Reworking a nanobody against a ParB N-terminal domain-containing protein

The target was the ParB N-terminal domain-containing protein from Actinomadura, shown here as a sequence that may be one domain of it. The binder was a nanobody, a single antibody domain that usually meets its target through three loops, CDR1, CDR2 and CDR3. Every structure and every outcome described here was computed, not measured at the bench. Residues are numbered sequentially along each chain shown.

Target sequence: MRKAPIDTSQFIRLFLGRHVRAQLSPDLLGDPERGVEERFSTSRDVLGDLLTVWYATASGHQTEWNHPEAVTHTVRQASDVLKRWDRERRDTLDRLVRCFRAQDEPVQLVLPALALDDGRALILDGTHRAVAAYHAGVPVTALVYALRAPLSARMLPDLTHHLPRPGTPGGTL
Starting nanobody: DVQLQESGGGLVQAGGSLRLSCAASGSLSDYSVKGWWRQAPGKEREFVARIERDGTTDLADSVKGRFTISIDSAENTLALQMNRLKPEDTAVYYCFAGLFRAYWGQGTQVTVSS

The predicted pose of the binder on its target:
């Protein structure tokens, strides 16, 4: 059986701070044996497929998870619309892109995520670095810690935006 | 990338059984989750069953005790054994496999007559 190198308690301790909205109390985590799956990739295409907690309205204005018509973004999609994010987010992304393009070593990303029911991963933290690394087009190593748990809106209300698309078989991001 | 192809669908009387198979162009062991979703006409796509890389399975409450999901490693196929079928099981059944991205088959029709 494949094992994650960290357990759920370590995941919570290492990755969840005050800016991360996920609620991971024991009553929400379900079977304690599910744990955390480690997913490693050096593929830019794989990095681009990761889901983010960044949202915009249909007209392209940055918004939050609680907007009723929030539009989700993968890392690739967030990179594609980089200039439409607010100034603070854009300035952070621009600085990171310049930094990553200047370094000689591959960018190392360590990304806590929720494992979705169809195998996709929703990043809980590190979105600026992920989007900037993708946008910069530089070599990347991505280590994704995907928490396996029964998903619920109480755990993370964003999840209502990330359901599989109804009526679209063979959907890939 | 993996391509998925379902087979084994058809018309069956209520109480009957069907076995769906899903052939994959690449190794299913490479994907963290594999499974089945279904969609009846005019309804949203509904989760049916999944099996994870570590062998953990999960089934929708509506099919627990009646359906079994399995992987045949030698044939590199995902299977769904469906027993005691009911008319409400009528749907197009889609195979999926996921790791970062989800891949779906084209679907196979299952029709359960009363």
């Amino acid at each position: 059986m494949r094992k994650a190198p960290i357990d759920t308690s370590q995941f919570i301790r290492l990755f969840l701070g005050r800016h991360v909205r996920a609620q991971l109390s024991p009553d929400l985590l379900g079977d304690p044996e599910r744990g955390v799956e480690e997913r490693f990739s050096t593929s830019r295409d794989v990095l681009g497929d990761l889901l983010t907690v960044w949202y915009a309205t249909a007209s392209g204005h940055q918004t939050e998870w609680n907007h009723p018509e929030a539009v989700t973004h993968t890392v690739r999609q967030a990179s594609d619309v980089l200039k439409r994010w607010d100034r603070e987010r854009r300035d952070t992304l621009d600085r990171l892109v310049r930094c990553f393009r200047a370094q000689d070593e591959p960018v190392q990303l360590v990304l806590p995520a929720l494992a979705l029911d169809d195998g996709r991963a929703l990043i809980l933290d590190g979105t600026h670095r992920a989007v900037a690394a993708y946008h910069a087009g530089v070599p990347v190593t991505a280590l994704v810690y995907a928490l396996r748990a029964p998903l619920s809106a109480r755990m993370l209300p964003d999840l209502t935006h990330h359901l599989p698309r109804p009526g679209t078989p063979g959907g890939t991001l | 990338d993996v391509q998925l192809q379902e087979s084994g669908g058809g018309l069956v009387q209520a109480g009957g059984s069907l076995r769906l198979s899903c052939a994959a162009s690449g190794s299913l062991s490479d994907y963290s989750v594999k499974g089945w979703w279904r969609q009846a006409p005019g309804k949203e796509r509904e989760f049916v069953a999944r099996i994870e890389r570590d062998g953990t399975t999960d089934l929708a409450d509506s099919v627990k005790g009646r359906f079994t999901i399995s992987i045949d490693s030698a044939e590199n196929t995902l299977a769904l054994q469906m027993n005691r079928l009911k008319p409400e099981d009528t749907a197009v059944y889609y195979c999926f496999a996921g790791l970062f991205r989800a891949y779906w088959g084209q679907g196979t029709q299952v029709t359960v007559s009363s």

The starting design had no pose the model could settle on, so its contacts could not be described with any certainty. Substitutions were tried in turn, each on the running best, which at first was this starting design.

The first mutant carried R101H, in CDR3 of the binder. The modelled interface deteriorated, and Arg101 stayed. Histidine is smaller than arginine and less reliably charged, but neither version gave a trustworthy pose, so the contacts cannot explain the result.

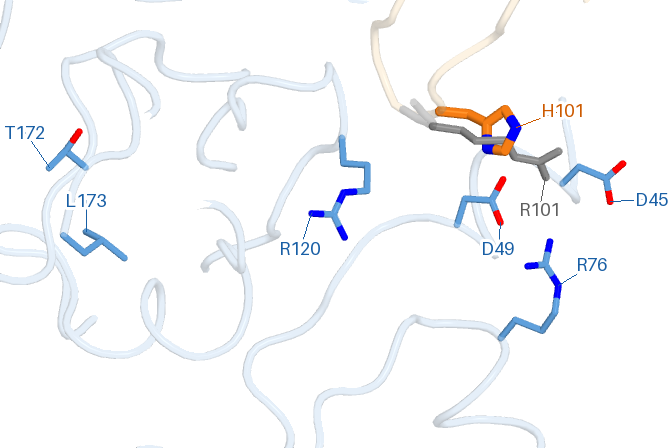
Close-up of R101H, with the old side chain in gray, the new one in orange and the target's Asp45, Asp49, Arg76, Arg120, Thr172 and Leu173 in blue. In every panel, a dashed line is a polar contact in that particular model; the description keeps to bonds found in a majority of the models.

Next came R50W, at the start of CDR2, exchanging a long positive side chain for a broad aromatic one. The modelled interface deteriorated here too, and the running best was still the starting design. Again no dependable pose existed before or after, leaving the cause open.

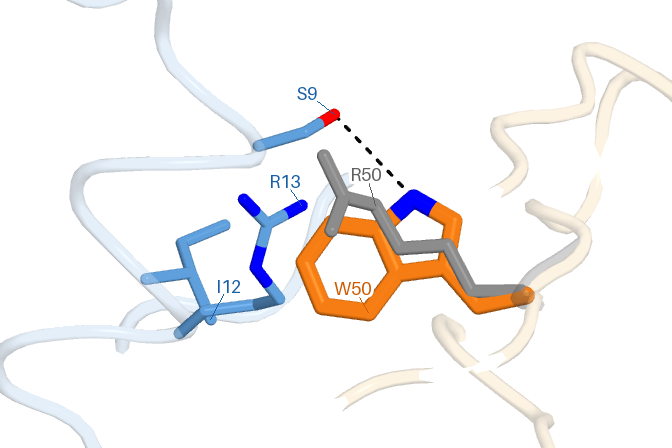
Close-up of R50W, the old binder laid onto the new pose, with the target's Ser9, Ile12 and Arg13.

The E52Y/T56Q mutant changed two CDR2 residues together. With both in place the modelled interface improved, and the pair was carried forward. A readable pose now appeared: the binder's Tyr52 lay against the target's Arg148, and the Gln56 side chain hydrogen-bonded to the backbone of the target's Glu33. An aromatic ring can sit well on an arginine, which may have helped, but the two substitutions were not separated, so neither can claim the gain.

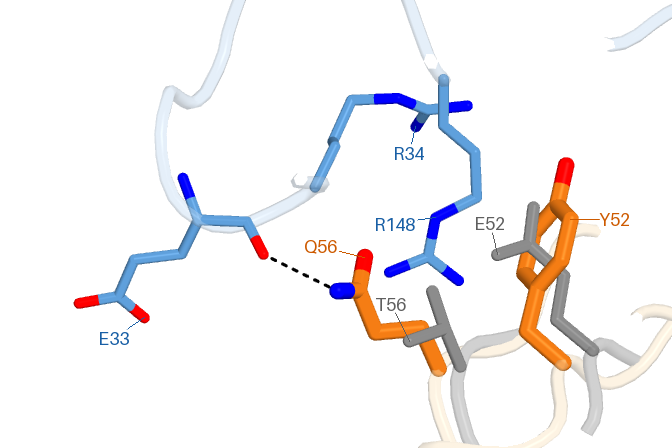
Close-up of E52Y and T56Q, with the target's Glu33, Arg34 and Arg148.

G98S/L99A altered two neighbours in CDR3. The modelled interface held about level, so the running best kept Gly98 and Leu99. Gly98 had only grazed the target's Asp118 and Gly119, whereas Ser98 sat against Gly119 and its side chain hydrogen-bonded to that residue's backbone. Leu99 had lain against the target's Arg39; Ala99 reached Arg39 through a backbone hydrogen bond instead. Perhaps the new polar contact offset the loss of leucine's bulk.

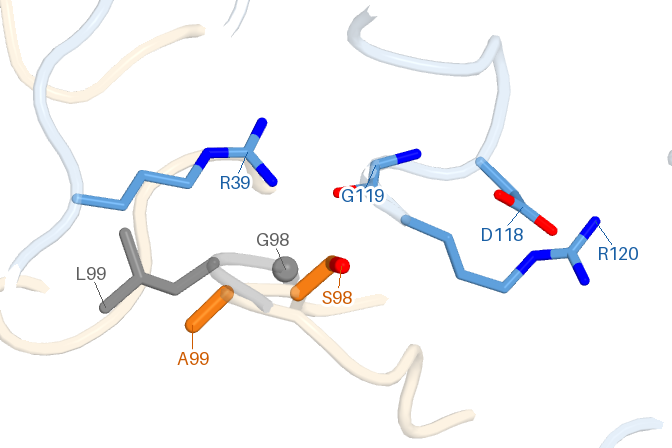
Close-up of G98S and L99A, with the target's Arg39, Asp118, Gly119 and Arg120.

R101A returned to position 101, this time removing the charge and most of the side chain. The modelled interface improved greatly, and Ala101 joined the running best. Arg101 had formed salt bridges with the target's Asp45 and Asp49 while sitting near the like-charged Arg76; Ala101 kept only a contact with Asp49. Losing salt bridges would not normally be expected to help. But the whole pose shifted, and the binder's Ser32, Trp37 and Phe96 gained contacts with the target's Arg39, Asp118 and Gly119 respectively. That resettling may account for the gain, though the contacts do not prove it.

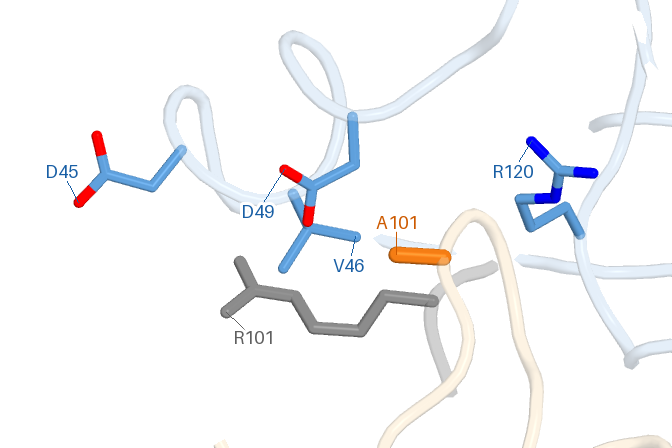
Close-up of R101A, with the target's Asp45, Val46, Asp49 and Arg120.

The Q56Y/A102R mutant paired a CDR2 substitution with one in CDR3. The modelled interface deteriorated severely, and neither was kept. Beforehand, the Gln56 side chain had hydrogen-bonded to the backbone of the target's Glu33 and Arg34, and Ala102 had rested on the target's Gly119. Afterwards neither position had a reliable placement. A long, charged arginine may have been hard to fit where alanine had been, but this mutant alone could not say which substitution did the harm.

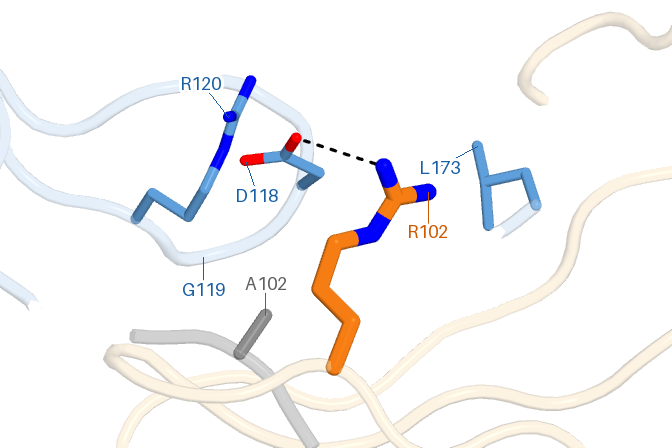
Close-up of A102R, with the target's Asp118, Gly119, Arg120 and Leu173.

F100W exchanged one aromatic residue for a larger one near the middle of CDR3. The modelled interface deteriorated by a wide margin, so Phe100 remained. Phe100 had been buried among the target's Arg39, Ser41, Val46, Leu47, Leu50, Ala142 and Val144, with a backbone-to-backbone hydrogen bond to Ala121. Trp100 touched Phe40 but lost Leu47, Ala142 and the Ala121 bond, and the binder's Ser32, Trp37 and Phe96 lost contacts as well. The likely reason is that tryptophan was too large for this pocket.

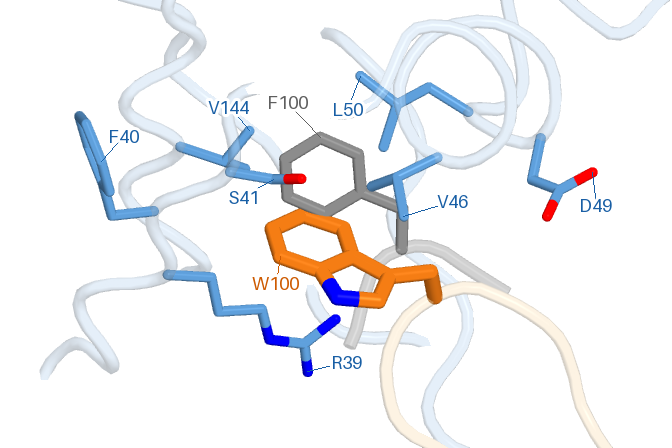
Close-up of F100W, with the target's Arg39, Phe40, Ser41, Val46, Asp49, Leu50 and Val144.

G98H placed a sizeable ring in CDR3 where there had been no side chain at all. The modelled interface deteriorated sharply, and Gly98 was retained. Gly98 had made slight contact with the target's Gly119; with His98, no dependable pose was left. A lack of room beside the target strand is a reasonable inference.

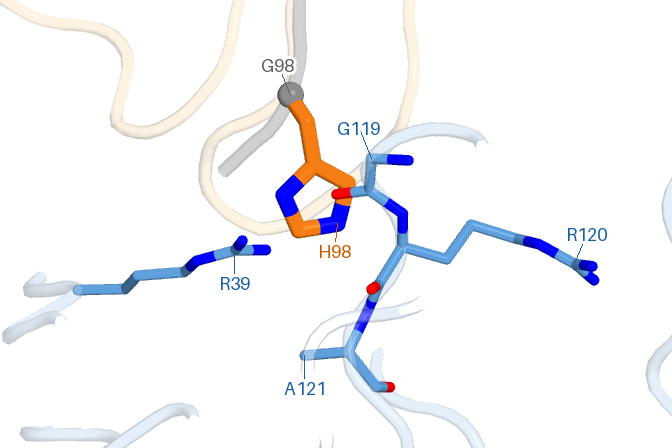
Close-up of G98H, the variant laid onto the earlier design's pose, with the target's Arg39, Gly119, Arg120 and Ala121.

A102I enlarged a small residue toward the end of CDR3 while keeping it nonpolar. The modelled interface again deteriorated heavily, and the running best stood. Ala102 had rested on the target's Gly119, a contact that could no longer be placed with Ile102. Since isoleucine is as greasy as alanine or more so, its added bulk is the likelier problem.

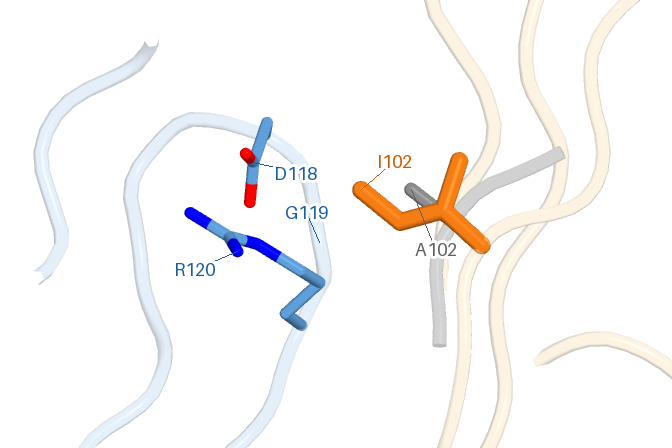
Close-up of A102I, with the target's Asp118, Gly119 and Arg120.

Q56Y was then tested by itself in CDR2. The modelled interface stayed essentially unchanged, and Gln56 was kept. Tyr56 gave up the hydrogen bonds to the backbone of the target's Glu33 and Arg34, but hydrogen-bonded to Asp31 and lay against Arg34 and Arg148. Elsewhere, the binder's Tyr103 lost its hydrogen bond to the target's Asp49. The exchange of contacts looks roughly even. It also suggests that A102R was the more damaging half of the earlier pair.

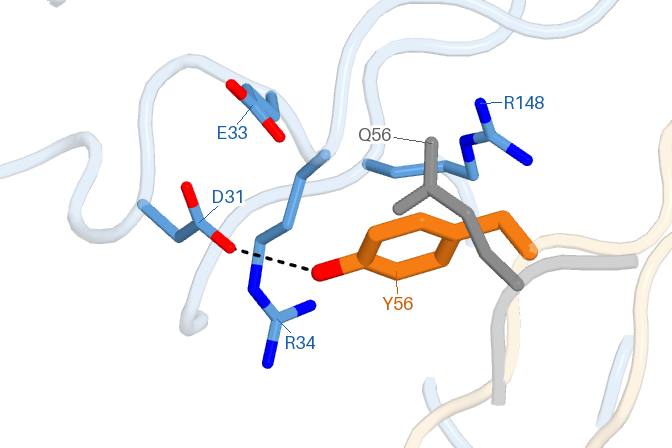
Close-up of Q56Y, with the target's Asp31, Glu33, Arg34 and Arg148.

F100Y kept the ring at position 100 and added a hydroxyl. The modelled interface deteriorated greatly, and the substitution was dropped. Tyr100 still touched the target's Arg39, Val46, Leu50 and Val144, but lost Ser41, Leu47 and Ala142, and its backbone paired with Gly119 instead of Ala121. The binder's Ser32 and Trp37 lost contacts too, while its Arg53 came near the like-charged Arg39. A polar hydroxyl probably suited this mostly greasy pocket poorly.

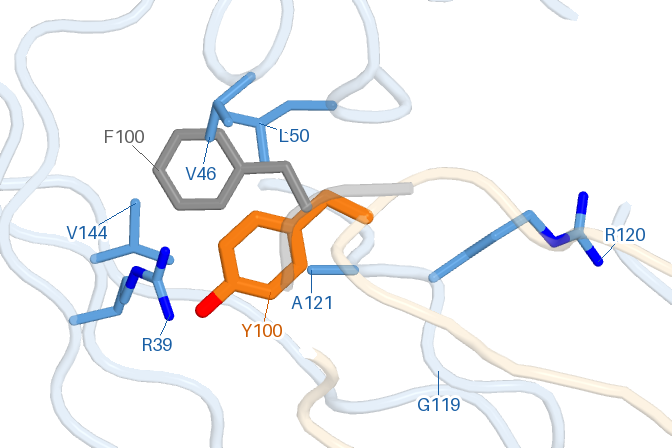
Close-up of F100Y, with the target's Arg39, Val46, Leu50, Gly119, Arg120, Ala121 and Val144.

Y52R/L99I joined a CDR2 substitution to one in CDR3. The modelled interface deteriorated severely, leaving Tyr52 and Leu99 in place. Tyr52 had touched the target's Glu37 and Arg148; Arg52 formed a salt bridge with Glu37 but put its positive charge near that of Arg148. Ile99 kept Leu99's backbone hydrogen bond to the target's Arg39, yet its side chain moved from Arg39 to Val46. Repulsion at Arg148 may have contributed, but the two effects cannot be told apart.

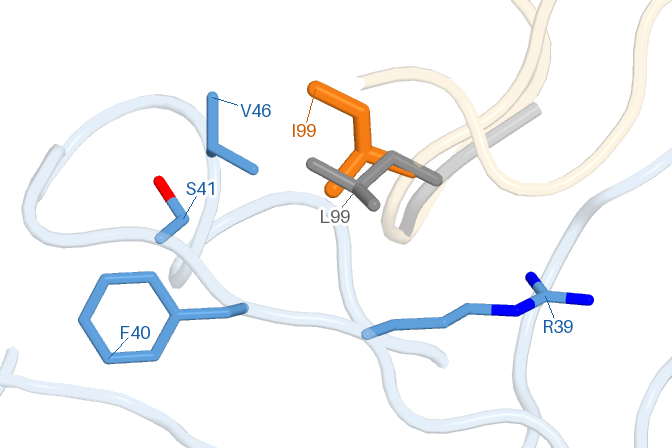
Close-up of L99I, with the target's Arg39, Phe40, Ser41 and Val46.

D58R reversed the charge of a residue near the end of CDR2. The modelled interface deteriorated drastically, and Asp58 stayed. It had formed a salt bridge with the target's Arg34, and with Arg58 no trustworthy pose remained. Two positive charges brought together would be expected to repel, which fits the loss.

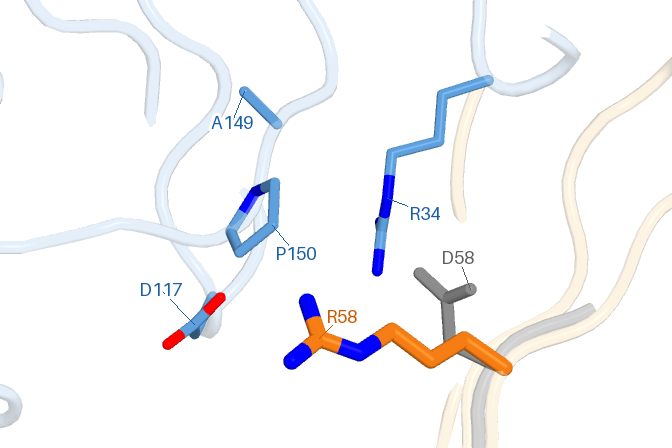
Close-up of D58R, the variant laid onto the earlier design's pose, with the target's Arg34, Asp117, Ala149 and Pro150.

G98A added a single methyl group at position 98. The modelled interface improved, and Ala98 entered the running best. Where Gly98 had merely brushed the target's Gly119, Ala98 settled against it. The binder's Ser32 lost a hydrogen bond to Glu37, and its Phe96 lost contact with Gly119. A side chain small enough to fit, yet able to fill a little space, is a plausible explanation.

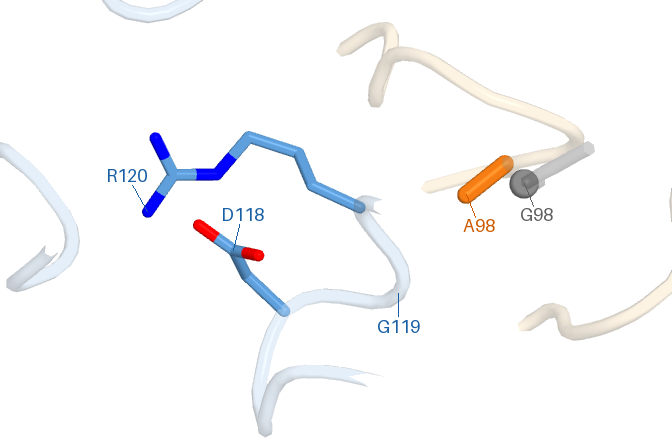
Close-up of G98A, with the target's Asp118, Gly119 and Arg120.

R53Y replaced a charged CDR2 residue with an aromatic one. The modelled interface deteriorated, so Arg53 was kept. Arg53 had only skimmed the target's Glu38, while Tyr53 lay against Glu37. In exchange, the binder's Gln56 lost its hydrogen bond to the backbone of Arg34. Giving up a positive charge near acidic residues may also have cost something.

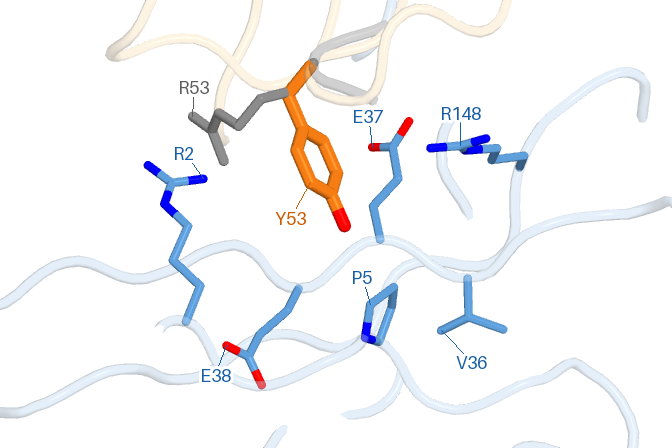
Close-up of R53Y, with the target's Arg2, Pro5, Val36, Glu37, Glu38 and Arg148.

L99Q put a polar side chain in place of a greasy one in CDR3. The modelled interface deteriorated, and Leu99 held its position. The backbone hydrogen bond to the target's Arg39 survived, and the Gln99 side chain added one to the backbone of Phe40, but leucine's contact with Arg39 was gone. The new bond apparently did not repay that loss.

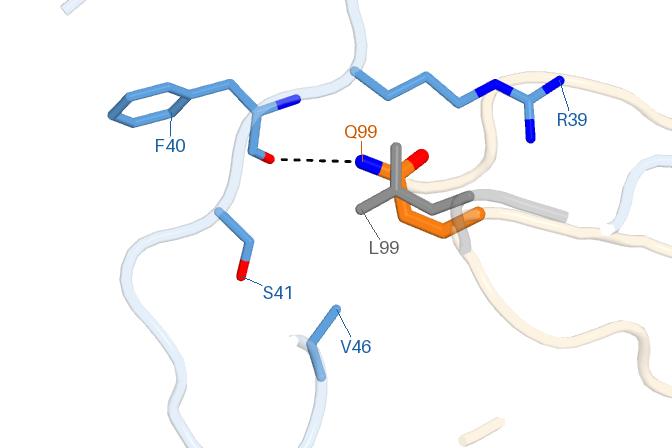
Close-up of L99Q, with the target's Arg39, Phe40, Ser41 and Val46.

F100S/Y103F stripped the ring from position 100 and the hydroxyl from position 103. The modelled interface deteriorated profoundly, and neither substitution was adopted. Ser100 lost the whole pocket, keeping only a backbone hydrogen bond to the target's Arg120. Phe103 lost Tyr103's hydrogen bond to Asp49 and found no stable partner. The pose moved, costing the binder's Arg45, Tyr52 and Gln56 contacts as well. An empty pocket is a likely cause, though the two changes were not separated.

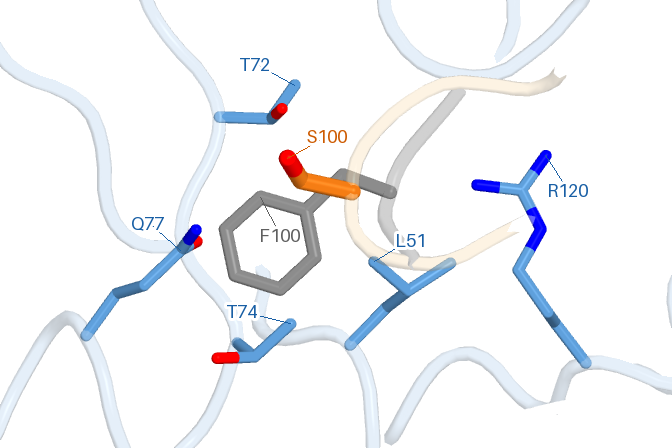
Close-up of F100S, the old binder laid onto the new pose, with the target's Leu51, Thr72, Thr74, Gln77 and Arg120.

The overall best was therefore the G98A mutant, which differs from the start by E52Y, T56Q, G98A and R101A. It was predicted to be far better than the starting design, with a confident modelled interface.

Final nanobody: DVQLQESGGGLVQAGGSLRLSCAASGSLSDYSVKGWWRQAPGKEREFVARIYRDGQTDLADSVKGRFTISIDSAENTLALQMNRLKPEDTAVYYCFAALFAAYWGQGTQVTVSS

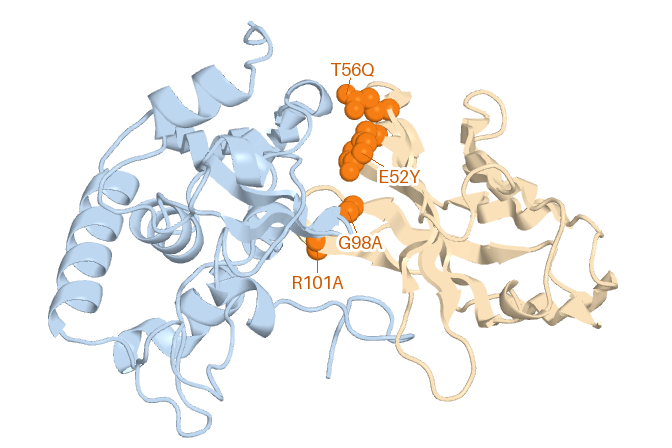
The whole final complex, with the target in pale blue, the binder in pale orange and the side chains that differ from the start as orange spheres.

The predictions favor a binder that fills this target's greasy pocket with Phe100. Tryptophan and tyrosine both did much worse there, as did serine when combined with Y103F. Around that anchor, CDR3 should stay slim. Alanine was favored at 98, where histidine failed, and at 101, where arginine was less favored. At 102 alanine is also the choice: isoleucine did badly, as did arginine alongside Q56Y. Leucine suits position 99 better than glutamine; alanine and isoleucine were tried there only in company, so they remain less certain.

In CDR2, charge should complement the target. Asp58 answers Arg34, and reversing it was costly. Asp54 pairs with Arg148 and Arg50 with Asp117 in the final model, though Asp54 was never varied and Arg50 was tested only before a clear pose existed. Arg53 was preferred to tyrosine. Tyr52 and Gln56 arrived together, so their shares of the gain are unknown; tyrosine served about as well as glutamine at 56. Extra positive charge near Arg34 or Arg148 is best avoided.

At the edges, Trp37 and Trp104 rest against Asp118, and Arg45 reaches the loop around Arg165 and Pro166. These were never varied, so keeping them is a cautious choice, not a tested rule.